The target is an SDR family oxidoreductase from an Actinomycetes bacterium, possibly a single domain of the protein. Its site is mostly helical, with hydrophobic side chains and small alanines and glycines bordered by charged residues.

Target sequence: MTTVIRQRPCNSLDDISRQLREAFLALRQAIATESPVVIVVSAPDLLGQDSLEGAALATGLVGLMRAATFEGSSKGWHVNVLAVNPEEEPAAEMIEIASQHGSLKGQILNLSSGQFGKIVP

Starting binder, a 64-residue minibinder: DSIDFFFLKIYIIAFKELYRNIKSLIKRYKDNNDDDDKNEKYDEILELAERIVDEEPERAAKEL

Predicted starting complex, target first:
Amino acid sequence: MTTVIRQRPCNSLDDISRQLREAFLALRQAIATESPVVIVVSAPDLLGQDSLEGAALATGLVGLMRAATFEGSSKGWHVNVLAVNPEEEPAAEMIEIASQHGSLKGQILNLSSGQFGKIVP
Amino acid sequence: DSIDFFFLKIYIIAFKELYRNIKSLIKRYKDNNDDDDKNEKYDEILELAERIVDEEPERAAKEL
């Protein structure tokens, strides 16, 4: 039972705040029910190639993943980010790997065609 | 009770990380851009991030 937290289109400052709060609450519930967590973000947003609002939200979601990884390291939590192209869904196989593979903790997995390694959040 | 403290700690750390990342991103955009409309938007997003760091952890603690 994997909890998938998905970045949604972001067109305003209120959207940034709303989606970050919703993501935090979903993460809290997933941890409480011992559900693995995968966060799905827009790769262009994370690379700063689309909009500033989207980039801020995507970057904030990565920050959420990193905070959860840091605080959950002693508890064996698995929180990772999958960066995808807009309108693409990550394959169920990749969600399973990111949520259940013991060596993947606090990682950003680039599933897009963009060059991810030149911008590190 | 201990799980609530843990979530509050995560919430605080996440918002501090968000602020750091957004501040760095906005500084890069402003350094490469002279469009006044975009610079005003960048400032609004930075102000939002500062307010979130200052206000949301306390508000979330009351709600959680």
């Amino acid at each position: 039972m994997t909890t998938v937290i998905r970045q949604r289109p972001c067109n305003s400052l209120d959207d940034i705040s709303r989606q970050l709060r919703e993501a935090f609450l979903a993460l809290r519930q997933a941890i409480a029910t011992e559900s693995p967590v995968v966060i799905v973000v827009s790769a262009p947003d994370l690379l700063g190639q689309d909009s500033l609002e989207g980039a801020a939200l995507a970057t904030g979601l990565v920050g959420l993943m990193r905070a959860a990884t840091f605080e959950g390291s002693s508890k064996g939590w698995h929180v990772n980010v999958l960066a995808v192209n807009p309108e693409e869904e990550p394959a169920a196989e990749m969600i399973e790997i990111a949520s259940q593979h013991g060596s993947l903790k606090g990682q950003i997995l680039n599933l897009s065609s963009g060059q991810f390694g030149k911008i590190v959040p | 009770d201990s799980i609530d403290f843990f979530f509050l700690k995560i919430y605080i750390i996440a918002f501090k990380e968000l602020y750091r990342n957004i501040k760095s991103l906005i500084k890069r955009y402003k350094d490469n851009n002279d469009d006044d409309d975009k610079n005003e938007k960048y400032d609004e997003i930075l102000e939002l991030a500062e307010r979130i760091v200052d206000e949301e952890p306390e508000r979330a603690a009351k709600e959680l």

All structures and effects described here come from computation, and none is measured. Mutations are always in the binder, and each variant is compared with the baseline, the best design so far.

## Variant 1

The starting design has no reliable pose, so A14 in helix 1 and L48 in helix 2 have no assignable contacts. What is the predicted binding outcome of A14→N + L48→N?

No meaningful shift, and the baseline stays. N14 lies against target L64 and hydrogen-bonds to its backbone, while N48 only grazes target L13. These polar groups apparently offer too little to a hydrophobic surface.

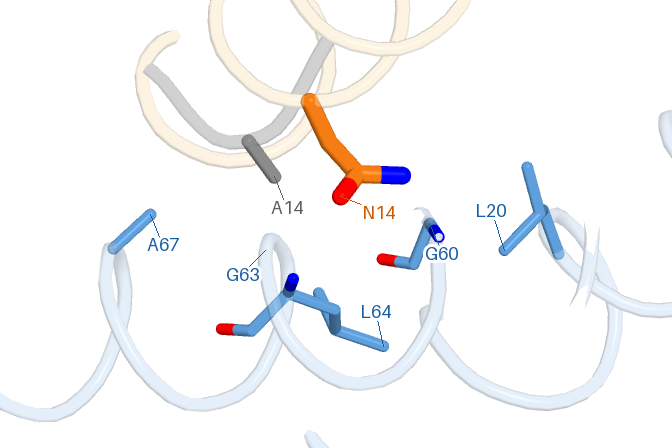
A14→N beside target G60, G63 and L64, with the old side chain gray, the new one orange and target residues blue. Here and below, any dashes link polar atoms that lie close in one sampled model; the text goes by what most predictions agree on, which may be fewer bonds.

## Variant 2

L18 and N21, in helix 1, also lack defined contacts. How does L18→F + N21→K affect predicted affinity?

It increases greatly, and this becomes the baseline. F18 packs against target I16 and L20, and K21 lies across target A55, A56 and T59. The ring and lysine's long carbon chain plausibly anchor the helix, though their contributions cannot be separated.

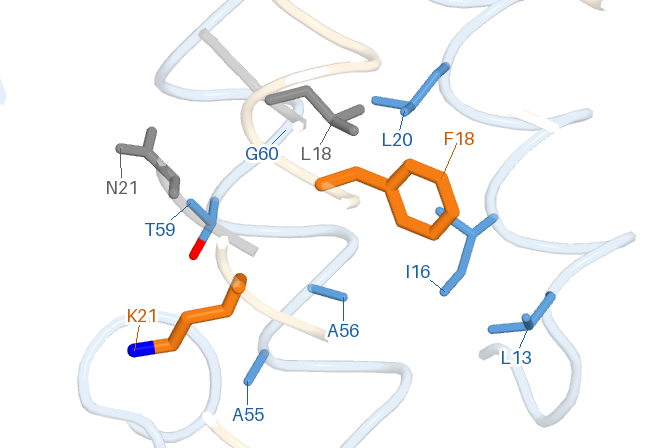
L18→F + N21→K with target I16, L20, A55, A56 and T59.

## Variant 3

In helix 1, Y11 touches target R21 and F24, and F15 touches target S17 and L20. True or false: Y11→R + F15→I is predicted to bind less tightly than the baseline.

True, by a large margin. The pose shifts, I15 meets target F24, and R11 sits near the like-charged target R21. Repulsion and the loss of two rings may both contribute, despite a new salt bridge between binder D4 and target R28.

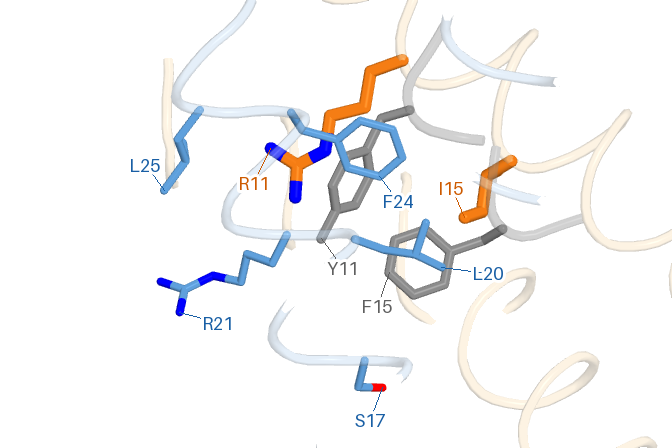
Y11→R + F15→I with target S17, L20, R21 and F24.

## Variant 4

A14 rests on target L64, and E17, a turn further along, on target T59 and G63. What is the predicted outcome of A14→R + E17→F?

A large reduction in binding, with no reliable pose left. Arginine may bring a charge into a hydrophobic patch, or phenylalanine may crowd the target helix.

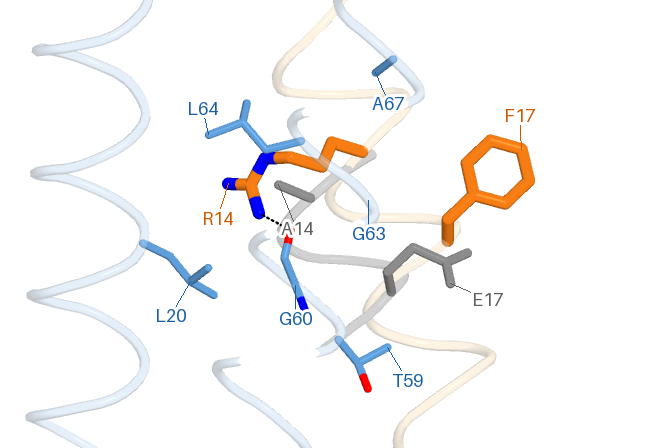
A14→R + E17→F with target T59, G60, G63 and L64.

## Variant 5

F6, early in helix 1, touches target K75, and A14 touches target L64. What does F6→R + A14→M do to modelled affinity?

Affinity increases, and both mutations are carried forward. R6 forms a salt bridge with target E71 and a hydrogen bond to its backbone, despite the nearby positive K75. M14 reaches target L20, F24, G60 and L64. Charge pairing and fuller hydrophobic packing are both plausible causes.

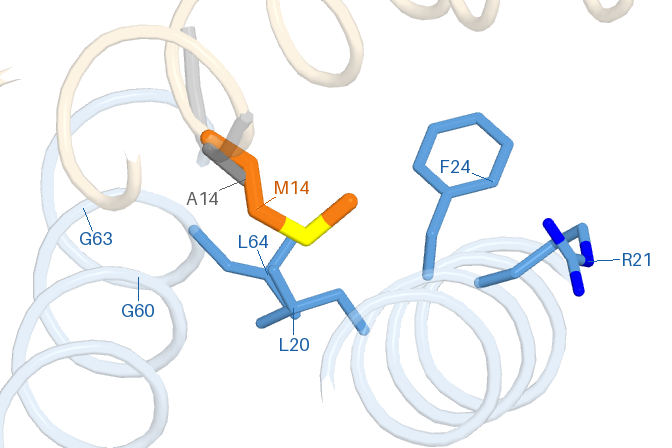
A14→M among target L20, F24, G60 and L64.

## Variant 6

I10, in helix 1, nestles among target F24, A67, A68, E71 and W77, while F15 covers target S17 and L20. True or false: I10→A + F15→D weakens predicted binding.

True, severely, and the model no longer settles on a pose. Alanine probably leaves a cavity, and aspartate puts a charge beside a leucine. Either could be enough.

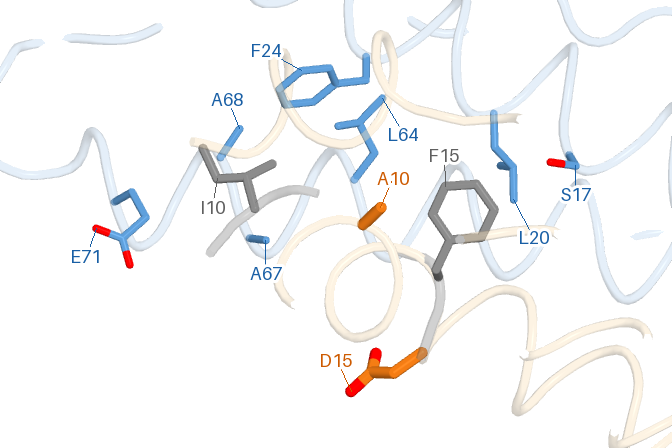
I10→A + F15→D, laid onto the earlier design's pose, with target L20, F24, A67 and A68.

## Variant 7

K21 lies across target A55, A56 and T59. What is the expected binding outcome of K21→P?

No meaningful shift, so lysine stays. P21 touches the same residues, suggesting that this spot needs no positive charge. Binder Y29 and I45 lose target L52, while binder R59 gains target R21. Proline usually strains a helix, and the contacts do not explain its tolerance here.

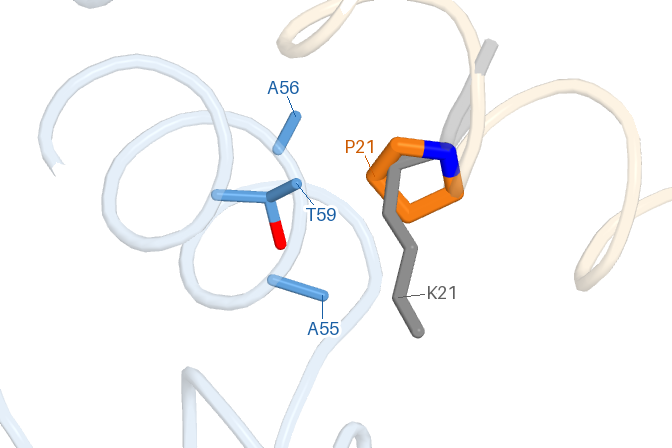
K21→P with target A55, A56 and T59.

## Variant 8

In helix 1, F7 contacts target F24, R28, I31 and W77, and I22 contacts target L13 and A56. How does F7→W + I22→F change predicted affinity?

There is no discernible effect, and the baseline stands. W7 adds target L27 and F22 adds target L52, but binder Y29 and I45 lose that same L52. The larger rings seem mainly to redistribute packing.

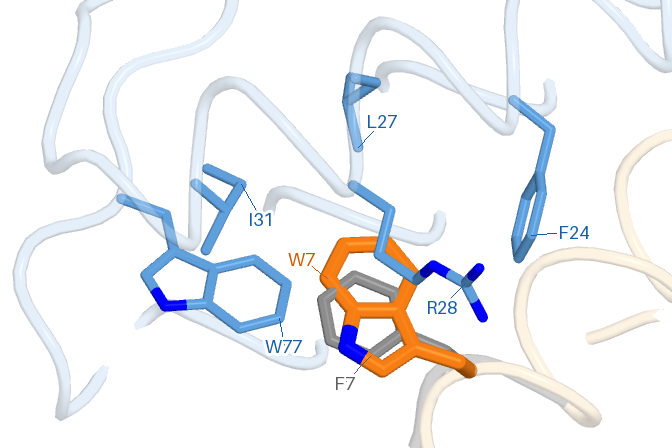
F7→W with target F24, L27, R28, I31 and W77.

## Variant 9

K23, in helix 1, makes no lasting contact with the target. True or false: the K23→L variant is predicted to bind less tightly.

False; binding is roughly equal, and lysine stays. L23 also misses the target, so its hydrophobic surface presumably has nothing there to bury against.

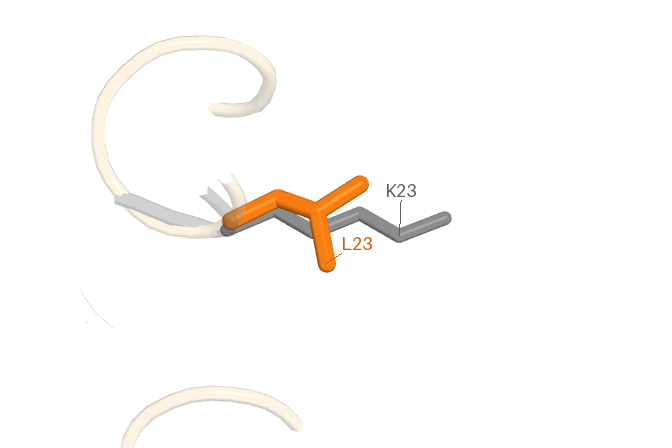
K23→L, with no target residue close enough to draw.

## Variant 10

Binder I13, in helix 1, touches target A67, and F18 touches target I16, L20 and A56. What is the predicted outcome of I13→E + F18→L?

A reduction in binding. E13 scarcely reaches target A67, while L18 keeps the ring's partners, and binder M14 loses target G60. A charge facing alanine and a smaller hydrophobe at 18 could each loosen the fit.

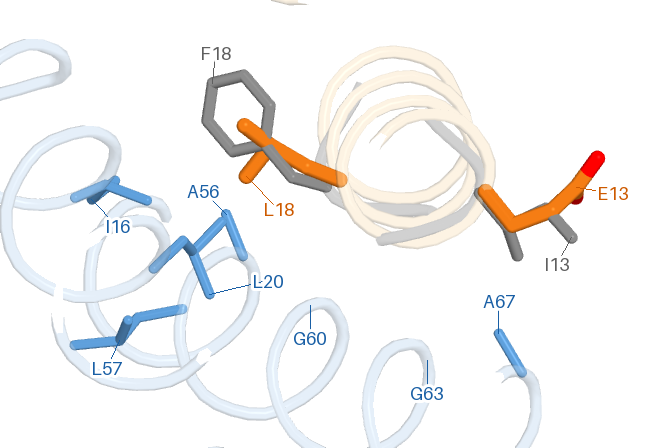
I13→E + F18→L with target I16, L20, A56 and A67.

## Variant 11

I10 sits among target F24, A67, A68, E71 and W77, and E17 lies on target T59 and G63. How does computed affinity respond to I10→V + E17→D?

It decreases sharply. V10 loses target W77, D17 only brushes target G63, and binder M14 slips off target F24 and G60. Each side chain is just one carbon shorter, which suggests that a close fit matters at one position or both.

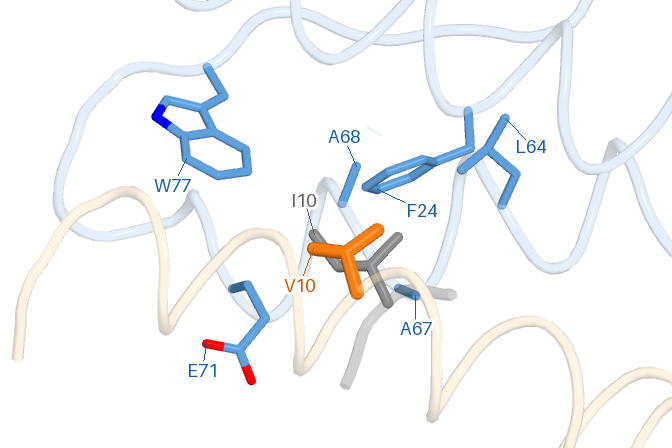
I10→V with target F24, A67, A68, E71 and W77.

## Variant 12

E17 again starts on target T59 and G63. True or false: E17→A alone is predicted to weaken binding.

False; binding is roughly equal, and the baseline stands. A17 keeps target T59, so glutamate's length and charge appear dispensable. This points toward I10→V as the previous variant's problem, although aspartate, a poorer helix former than alanine, may have its own cost.

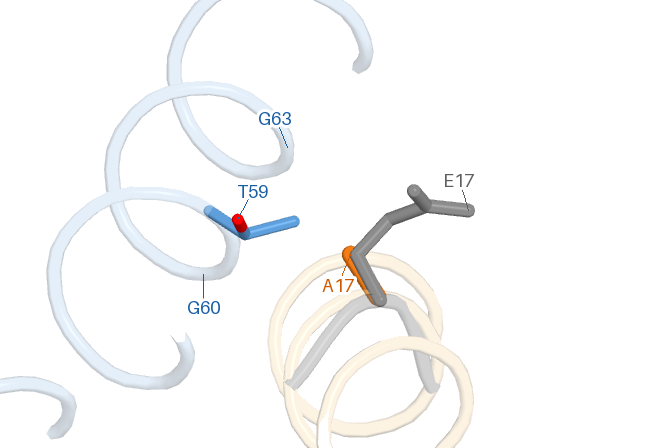
E17→A with target T59, G60 and G63.

## Variant 13

I3, near the start of helix 1, has no stable target contact. What is the modelled binding outcome of I3→V?

No meaningful shift, so isoleucine stays. V3 makes no lasting contact either, and the missing carbon probably matters little at this edge.

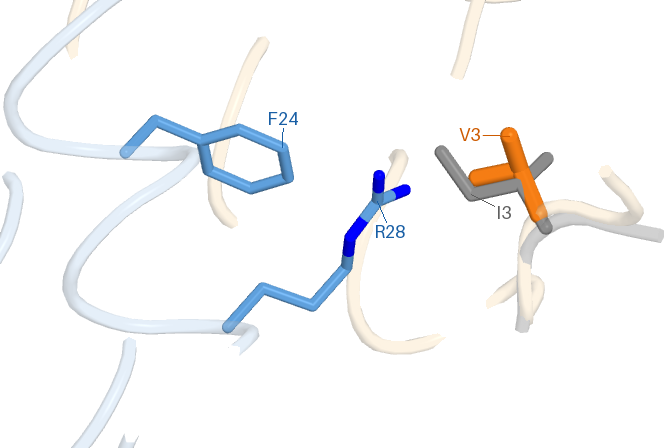
I3→V near target F24 and R28.

## Variant 14

L48, in helix 2, packs against target L13. How does L48→V affect expected affinity?

It has no discernible effect, and leucine stays. V48 still reaches target L13, so a smaller hydrophobe seems sufficient.

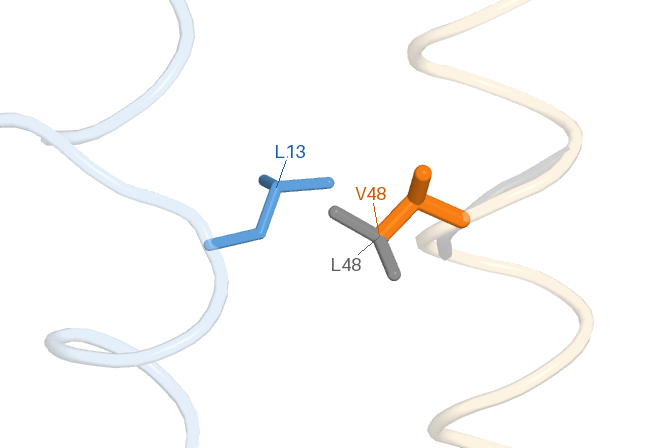
L48→V with target L13.

## Variant 15

R6 pairs with target E71 beside K75, and K21 covers target A55, A56 and T59. True or false: R6→Y + K21→Y is predicted to bind less tightly than the baseline.

True, far less tightly. Y6 touches target E71 and W77 but loses the salt bridge and hydrogen bond, while Y21 keeps lysine's partners. The lost charge pair is a likely cause, though a bulky ring at 21 may also fit poorly.

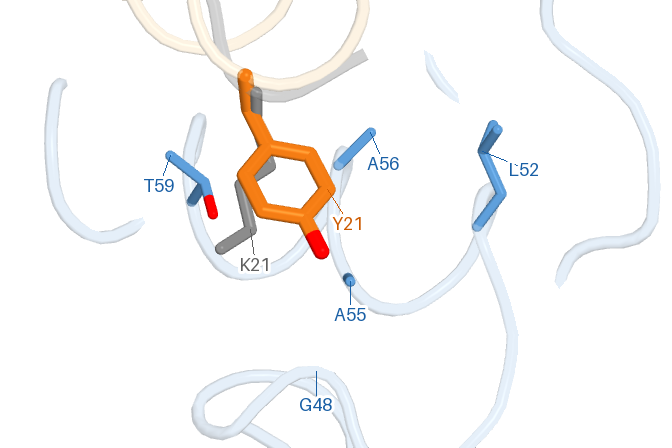
K21→Y with target A55, A56 and T59.

## Variant 16

R6 has its salt bridge to target E71. Binder L64, in the terminal loop, packs against target F24 and L25, with a backbone hydrogen bond to target R28. What is the predicted outcome of R6→D + L64→Y?

A reduction in binding. D6 makes a backbone hydrogen bond with target E71 but now shares its charge. Y64 packs against target F24, L25 and R28 without the hydrogen bond. Losing the salt bridge again looks costly, although neither mutation is tested alone.

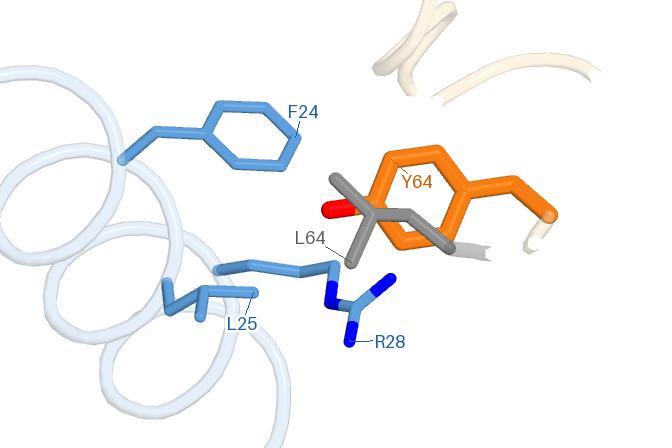
Binder L64→Y with target F24, L25 and R28.

## Variant 17

A60, in helix 2, has no persistent contact with the target. What does A60→M do to predicted affinity?

Affinity increases, and this becomes the baseline. M60 packs against target R21, F24 and L25, and binder D4 gains a salt bridge with target R28. The long, flexible side chain probably spans a gap that alanine leaves open.

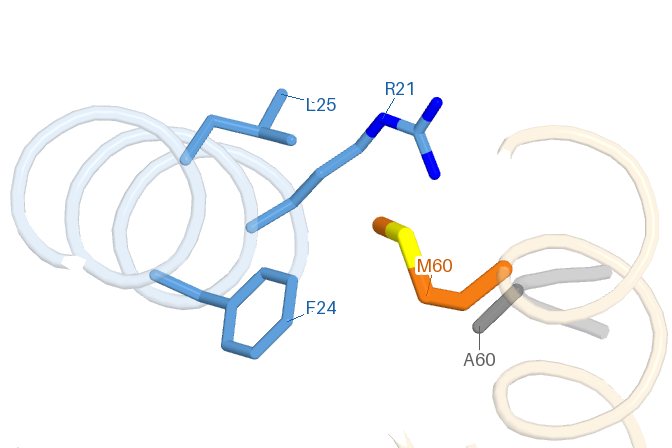
A60→M with target R21, F24 and L25.

## Variant 18

F7 contacts target F24, R28, I31 and W77. True or false: F7→L weakens predicted binding.

False; binding is roughly equal, and phenylalanine stays. L7 keeps target F24 and R28 but loses I31 and W77, and binder D4 loses its salt bridge. Those contacts may be secondary, as the position seems to accept hydrophobes of several sizes.

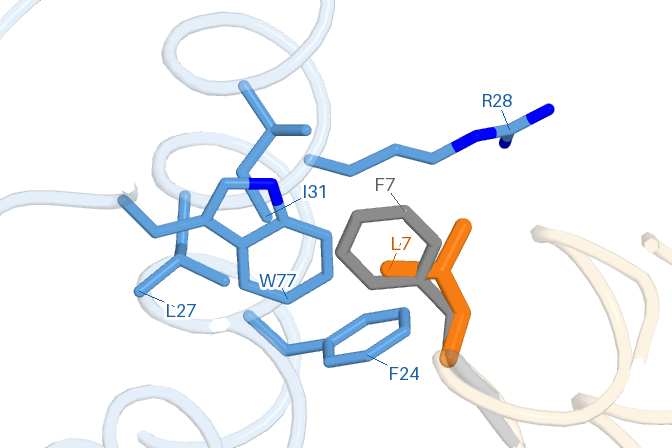
F7→L with target F24, L27, R28, I31 and W77.

## What the target wants

The best design is variant 17, carrying F6→R + A14→M + L18→F + N21→K + A60→M. It has a confidently modelled interface and is predicted to bind far better than the start.

Final sequence: DSIDFRFLKIYIIMFKEFYRKIKSLIKRYKDNNDDDDKNEKYDEILELAERIVDEEPERMAKEL

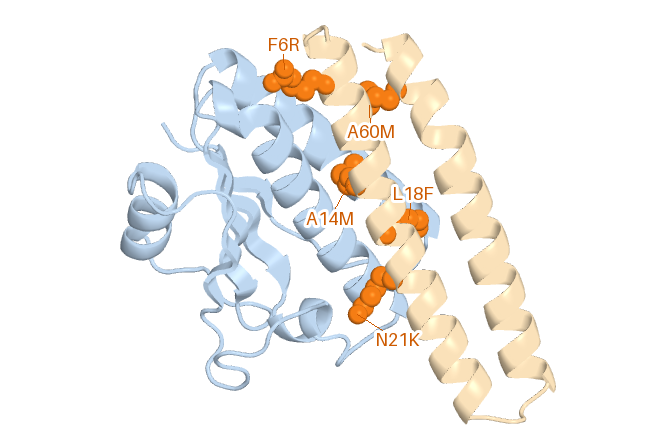
The final complex, with the target pale blue, the binder pale orange and side chains that differ from the start as orange spheres.

The predictions favor a well-filled hydrophobic face on helix 1: I10 between target F24 and W77, M14 between target L20 and L64, and F18 against target I16 and L20. They also favor keeping binder Y11 and F15 aromatic and I13 hydrophobic, and using R6 to pair with target E71. All of these preferences are inferred from paired mutations. The one gain traced to a single mutation is M60, which reaches from helix 2 to target R21, F24 and L25.

The models are more permissive at binder positions 3, 7, 23 and 48, and they accept alanine at 17 and proline at 21. They argue against shortening I10, replacing R6 with tyrosine or aspartate, placing arginine opposite target R21, and adding charges to the hydrophobic face.